Scientist: Which surface of the target does this nanobody cover? The target is human Pleckstrin homology-like domain family B member 1 (PHLDB1).

Target sequence: SKVCRGYLVKMGGKIKSWKKRWFVFDRLKRTLSYYVDKHETKLKGVIYFQAIEEVYYDHLRSAAKKRFFRFTMVTESPNPALTFCVKTHDRLYYMVAPSAEAMRIWMDVIVTGAE

Starting nanobody: EVQLVESGGGLVQPGGSLRLSCAASGFDFDMFWMSWVRQAPGKGLEWIGRIYSRGSTNYNPSLKSLVTISRDNSKNTLYLQMNSLRAEDTATYYCARVIYSRKNVKTGETTWYMDVWGQGTTVTVSS

Backbone model:
């Protein structure tokens, strides 16, 4: 698909809490943008495809980390099995899909867009 | 226990076709990206292709015309169809689960990490 739209829950940048955002993937513009809500009137951020360095399933990485350290600054994901990560050089985005079907779609479109 | 088991290898004549299967168990198969990789005797690993959870694919350009990767998420099974086989396609074929993609932003090259591998199935192409 050329465009994918939907709500994802993401960890906030400044204030580390889980926030619901409306995401817009656009293959022609080569952007993954997110807005306050589905009306797309207030842009909160843009992730350019060329800036995406890593895409991965978080719950497998998080389990490995918990064996070595504890970090208490960030609340645990509300649904670890549906959490995935997108890393740019500036930031690590943690995103939670609302369903297994949504996760399959978002993981596929993001990784193929970034390739 | 997370497990991948390949099958369908064997002896085949040049020009022939073969379909390999990879049975997955112990994890939610339809969630994950998967890959096929092969290793010819005495050689390094050669990536064949990757399949995304919803069935789209990305292939090694040198093998693209010879192979088709597919998956049946209802049967937890990954497939590799190979056609017009040649002696140089003699190899052990592995399926693997892909959990991580990394792009080198300077070169554009993408690497991925495969955390679970099968034991492999051997294909011999010989007269």
């Amino acid at each position: 698909s050329k465009v994918c739209r939907g709500y994802l829950v993401k960890m906030g940048g400044k204030i580390k809490s889980w926030k619901k955002r409306w995401f817009v993937f656009d293959r022609l513009k080569r952007t993954l943008s997110y807005y306050v809500d589905k009306h797309e009137t207030k842009l909160k951020g843009v992730i350019y495809f060329q800036a995406i360095e890593e895409v991965y399933y978080d719950h497998l990485r998080s389990a490995a980390k918990k064996r070595f350290f504890r970090f208490t600054m960030v609340t645990e994901s509300p649904n670890p099995a549906l959490t995935f990560c997108v890393k740019t050089h500036d930031r690590l985005y943690y995103m939670v899909a609302p369903s297994a079907e949504a996760m399959r779609i978002w993981m596929d479109v993001i990784v193929t867009g970034a390739e | 226990e997370v497990q991948l088991v390949e099958s369908g290898g064997g002896l085949v004549q040049p020009g022939g076709s073969l379909r390999l299967s990879c049975a997955a168990s112990g994890f939610d198969f339809d969630m994950f990206w998967m890959s096929w990789v092969r290793q010819a005797p005495g050689k390094g690993l050669e990536w064949i292709g990757r399949i995304y959870s919803r069935g789209s694919t990305n292939y090694n350009p040198s093998l693209k015309s010879l192979v088709t990767i597919s998956r049946d998420n209802s049967k937890n099974t990954l497939y590799l169809q190979m056609n017009s086989l040649r002696a140089e396609d003699t190899a052990t074929y592995y399926c693997a689960r892909v959990i991580y993609s990394r792009k080198n932003v300077k070169t554009g090259e993408t690497t991925w990490y495969m955390d679970v591998w099968g034991q492999g199935t051997t294909v011999t192409v010989s007269s």

Colleague: It covers a strand, target Glu53 to Tyr57, and a neighbouring helix, Ala100 to Ala114. CDR3 pairs with the strand, CDR2 lies against the helix, and CDR1 touches both. Numbering is sequential along each chain and follows no antibody scheme. Every structure and binding outcome here comes from a prediction model, with nothing measured experimentally.

Scientist: Call the best design so far the template. What does Arg54→His do in the binder's CDR2?

Colleague: Predicted binding is weaker. Arginine touches target Ile105 and forms a salt bridge with Asp108. Histidine hydrogen-bonds to Asp108 but loses both of those contacts, plausibly because it is shorter and mostly uncharged. Binder Asp30 and Ser53 also lose interactions with target Arg104. The start remains the template.

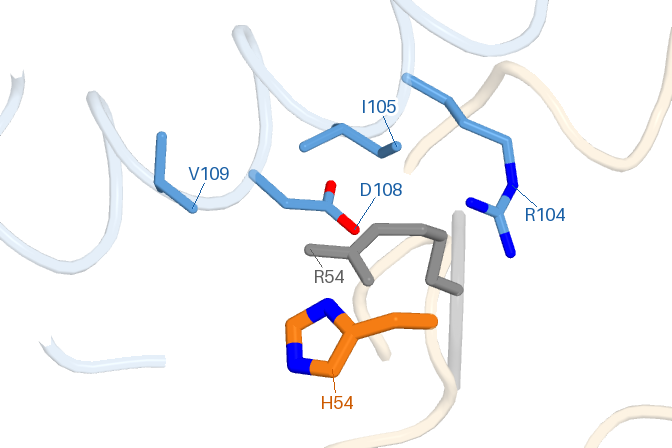
Arg54→His beside target Ile105 and Asp108, with the old side chain gray, the new one orange and target residues blue. In every panel, a dashed line is a polar contact in that particular model; the description keeps to bonds found in a majority of the models.

Scientist: And Ser53→Thr, next door?

Colleague: It outperforms the start in silico and becomes the template. Threonine keeps serine's hydrogen bonds to target Asp108 and the Arg104 backbone, while fitting more closely against Asp108. Its extra methyl group probably adds contact without sacrificing the hydroxyl. Binder Val105 also gains contact with target Glu53.

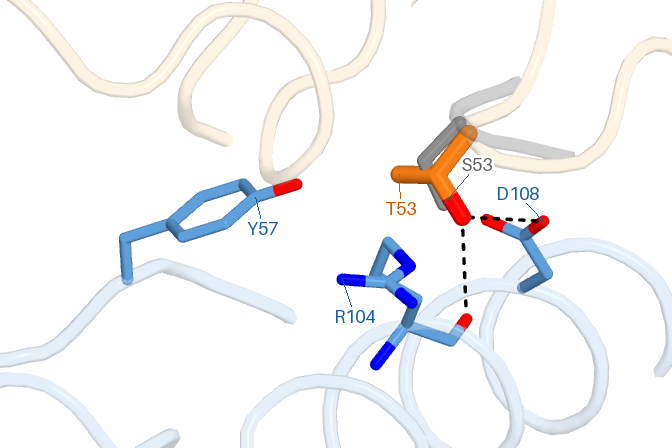
Ser53→Thr with target Tyr57, Arg104 and Asp108.

Scientist: What about Tyr52→Trp/Ile99→Met?

Colleague: That design is far inferior by the score and is dropped. In the template, binder Tyr52 rests on target Asp108, Val111 and Thr112 and hydrogen-bonds to Glu115, while binder Ile99 pairs its backbone with target Tyr57. The variant cannot be placed reliably, so its contacts explain nothing, and neither change can be blamed alone.

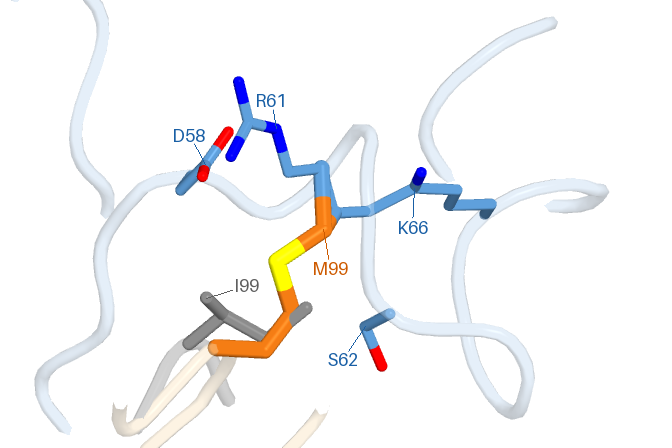
Ile99→Met, with the old binder laid onto the new pose, near target Asp58, Arg61, Ser62 and Lys66.

Scientist: How does Phe32→Trp/Tyr52→Ser fare?

Colleague: It underperforms badly in silico, so the template stands. Binder Phe32 normally lies against target Tyr57 and Leu60. Tryptophan might crowd that spot, and serine removes the ring covering the helix, but these are guesses, since the prediction finds no trustworthy binding arrangement.

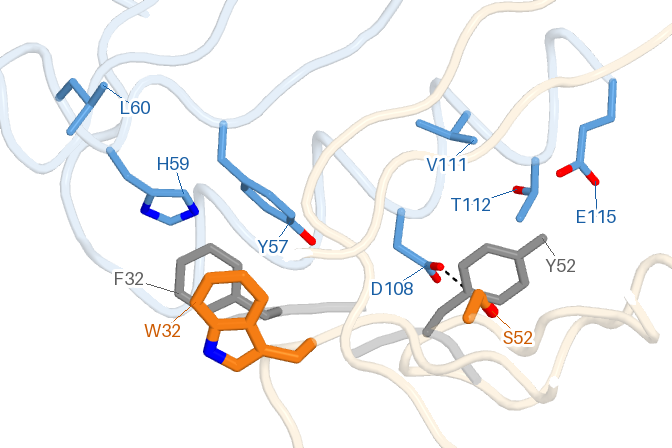
Phe32→Trp/Tyr52→Ser with target Tyr57, Leu60, Val111, Thr112 and Glu115.

Scientist: What happens with Lys103→Thr in CDR3?

Colleague: Predicted binding is much weaker, and lysine stays. It pairs backbone to backbone with target Glu53 and hydrogen-bonds to the backbone of Ala114, linking the strand to the helix's end. Threonine may be too short to span them, though this variant's placement is too uncertain to tell.

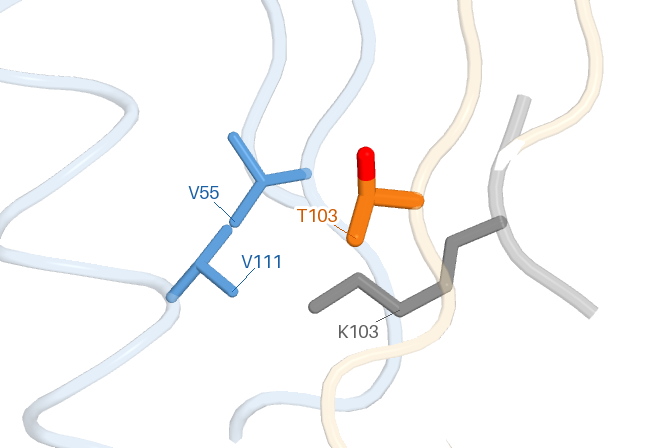
Lys103→Thr, with the old binder superimposed on the new pose, near target Val55 and Val111.

Scientist: And Phe32→Leu/Val105→Tyr?

Colleague: The pair is predicted to be neutral and is not kept. Leucine preserves phenylalanine's contacts with target Tyr57 and Leu60. Where valine touches only target Glu53, tyrosine hydrogen-bonds to the backbone from Phe49 to Glu53 and reaches His89. The contacts don't explain why that broader footprint brings no net benefit.

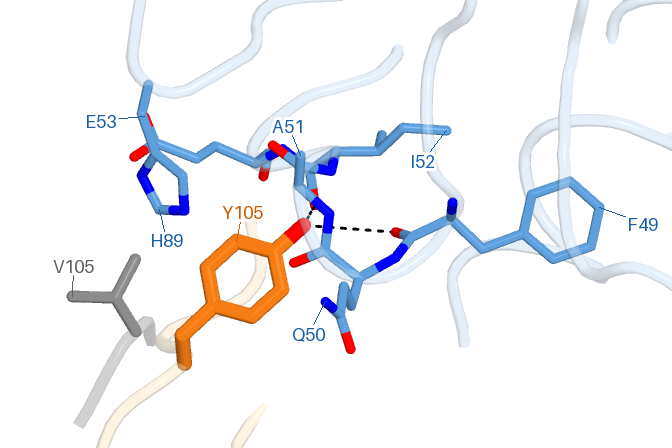
Val105→Tyr with target Phe49 through Glu53 and His89.

Scientist: What about Phe32→Tyr/Val105→Pro at the same positions?

Colleague: The modelled interface improves, and both changes enter the template. Tyrosine retains the ring's contacts with target Tyr57 and Leu60 and adds a hydrogen bond to His59. Proline only grazes target Glu53, though it might stiffen CDR3. Binder Arg54 also picks up a salt bridge to target Asp108 relative to the previous template. Either change could be responsible.

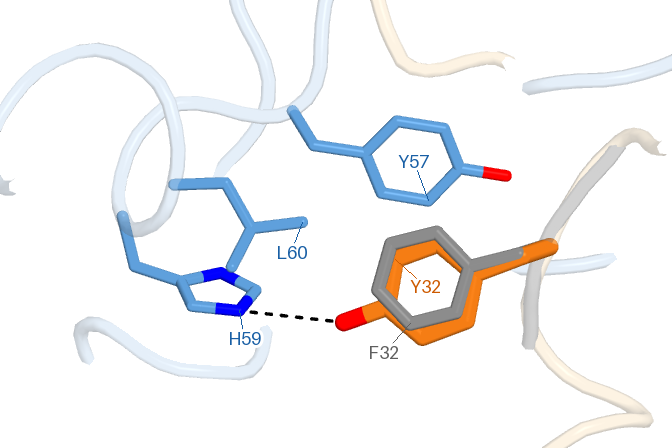
Phe32→Tyr with target Tyr57, His59 and Leu60.

Scientist: What does Ser101→Phe do in CDR3?

Colleague: Predicted binding is stronger, so it carries forward. Serine offers only backbone pairing with target Val55. Phenylalanine keeps that and settles against target Glu54, Val55, Val111, Ala114 and Glu115, probably burying nonpolar surface between strand and helix. Binder Lys103 gains a hydrogen bond to the target's Phe49 backbone, while binder Tyr32 loses its bond to His59.

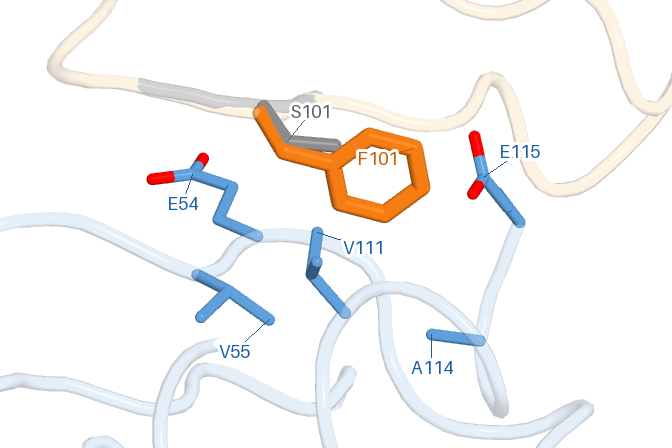
Ser101→Phe among target Glu54, Val55, Val111, Ala114 and Glu115.

Scientist: How about Met31→Val/Arg102→Leu?

Colleague: Together they are predicted to be deleterious, and neither is adopted. Binder Met31 touches target Ala100, Met103 and Arg104; the shorter valine loses Met103 but keeps the backbone hydrogen bond to Tyr57. Binder Leu102 still touches target Glu54, but lacks arginine's positive charge beside that acid. Either loss might matter.

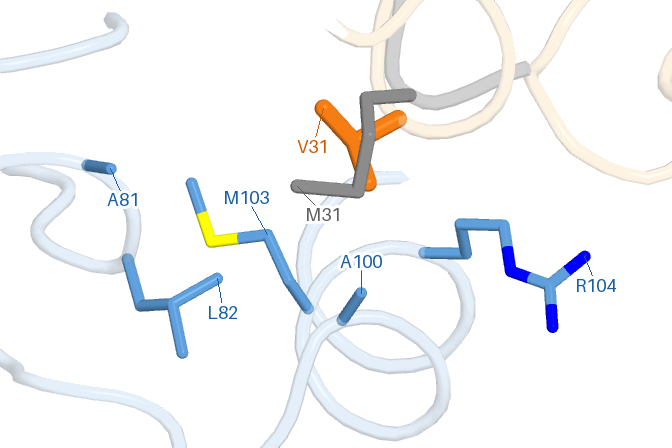
Met31→Val near target Leu82, Ala100, Met103 and Arg104.

Scientist: And Tyr52→Arg alone?

Colleague: The modelled interface deteriorates sharply, so tyrosine stays. Arginine replaces the hydrogen bond to target Glu115 with a salt bridge, but loses contact with Val111, as does binder Phe101. I infer that charge pairing cannot make up for uncovering this nonpolar part of the helix.

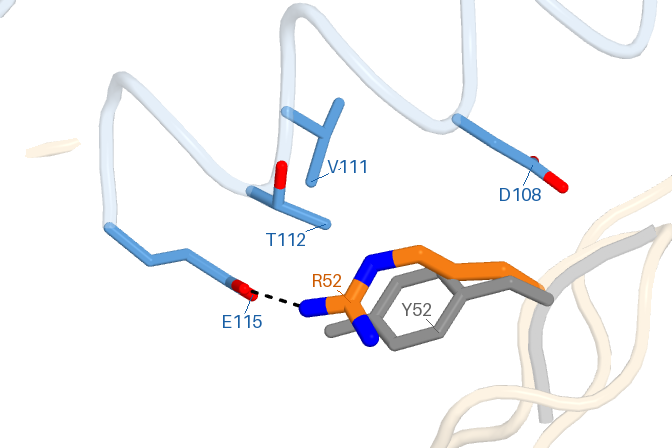
Tyr52→Arg with target Asp108, Val111, Thr112 and Glu115.

Scientist: What comes of Met31→Val/Pro105→Tyr?

Colleague: It is about level by the score, leaving the template unchanged. Valine here keeps target Ala100 and Met103 but loses Arg104. Tyrosine, like proline, simply touches target Glu53, without its earlier hydrogen bonds. This hints that Arg102→Leu is the costlier half of the earlier pair, although tyrosine could be masking a penalty from valine.

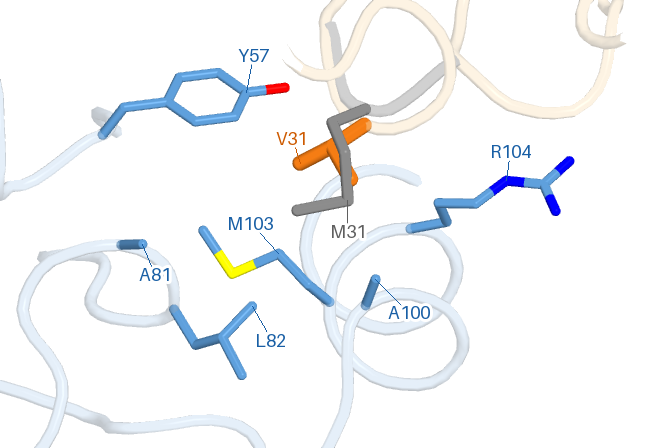
Met31→Val with target Tyr57, Ala100, Met103 and Arg104.

Scientist: And Met31→Leu/Val98→Thr?

Colleague: This design is slightly superior by the score and becomes the template. Leucine keeps the backbone bond to target Tyr57 and the contacts with Ala100 and Met103, trading Arg104 for Leu82. That nonpolar patch plausibly suits it. Binder position 98 only brushes target Tyr57 with either residue, but an indirect contribution cannot be excluded.

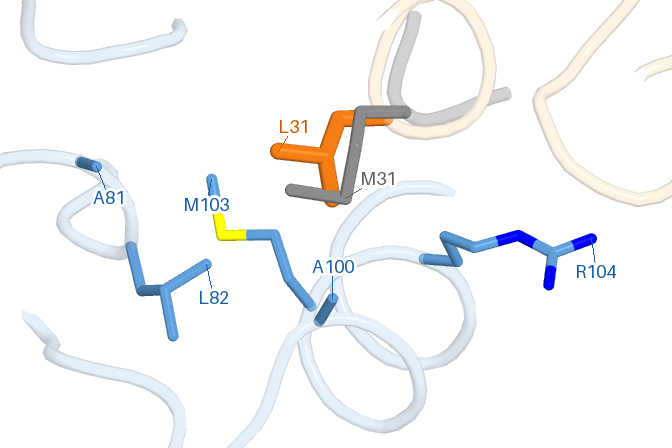
Met31→Leu near target Leu82, Ala100, Met103 and Arg104.

Scientist: What does Trp33→Leu do in CDR1?

Colleague: Predicted binding is far weaker, and the change is discarded. Tryptophan spans target Val55 and Tyr57 on the strand and Met107 and Val111 on the helix, and hydrogen-bonds to Asp108. Leucine retains only the backbone bond to Tyr57, apparently being too small to fill the groove. Binder Phe101 also loses target Val111.

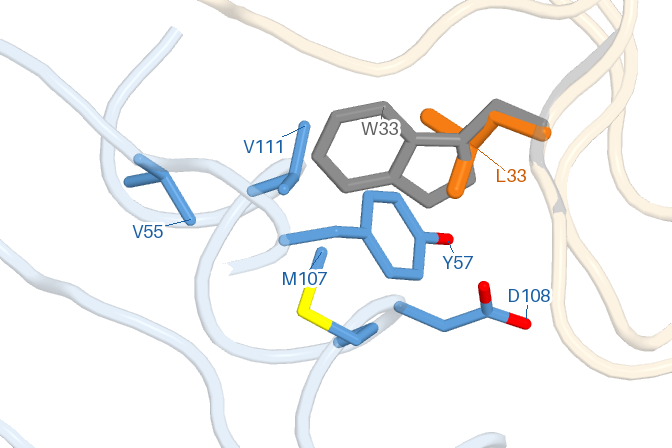
Trp33→Leu with target Val55, Tyr57, Met107, Asp108 and Val111.

Scientist: And Trp33→Met?

Colleague: It underperforms by a wide margin in silico, so tryptophan remains. Methionine keeps the backbone bond to target Tyr57 and reaches Val111, but recovers none of tryptophan's other contacts. A flexible nonpolar chain seems a poor substitute for a broad ring with its own hydrogen-bond donor.

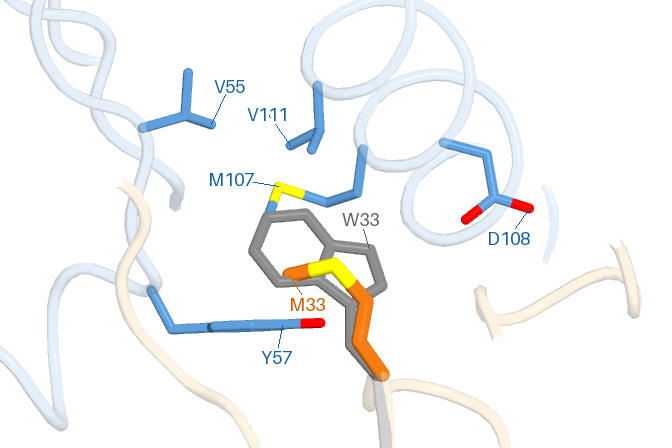
Trp33→Met with target Val55, Tyr57, Met107, Asp108 and Val111.

Scientist: Which design is best overall?

Colleague: The one carrying Met31→Leu/Phe32→Tyr/Ser53→Thr/Val98→Thr/Ser101→Phe/Val105→Pro. It is far superior to the start by the score, and its interface is predicted with confidence.

Its sequence: EVQLVESGGGLVQPGGSLRLSCAASGFDFDLYWMSWVRQAPGKGLEWIGRIYTRGSTNYNPSLKSLVTISRDNSKNTLYLQMNSLRAEDTATYYCARTIYFRKNPKTGETTWYMDVWGQGTTVTVSS

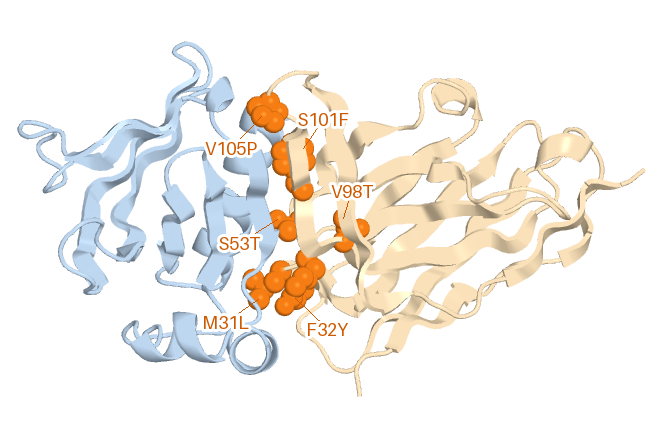
The whole final complex, with the target pale blue, the binder pale orange and side chains that differ from the start as orange spheres.

Scientist: So what does this target want from a binder?

Colleague: The predictions favor aromatic side chains at binder Trp33, Tyr52 and Phe101, gathered around target Val111, with binder Ile99, Phe101 and Lys103 pairing their backbones along the strand. Near target Asp108, they prefer a small hydroxyl-bearing threonine at binder position 53 and a positive arginine at 54. Binder Leu31, Tyr32, Thr98 and Pro105 have support only from paired changes, as does keeping Arg102.

They argue against shrinking binder Trp33, replacing Tyr52, or shortening Lys103 or Arg54. Above all, they favor keeping the nonpolar surface between strand and helix covered, even when an alternative offers a new salt bridge.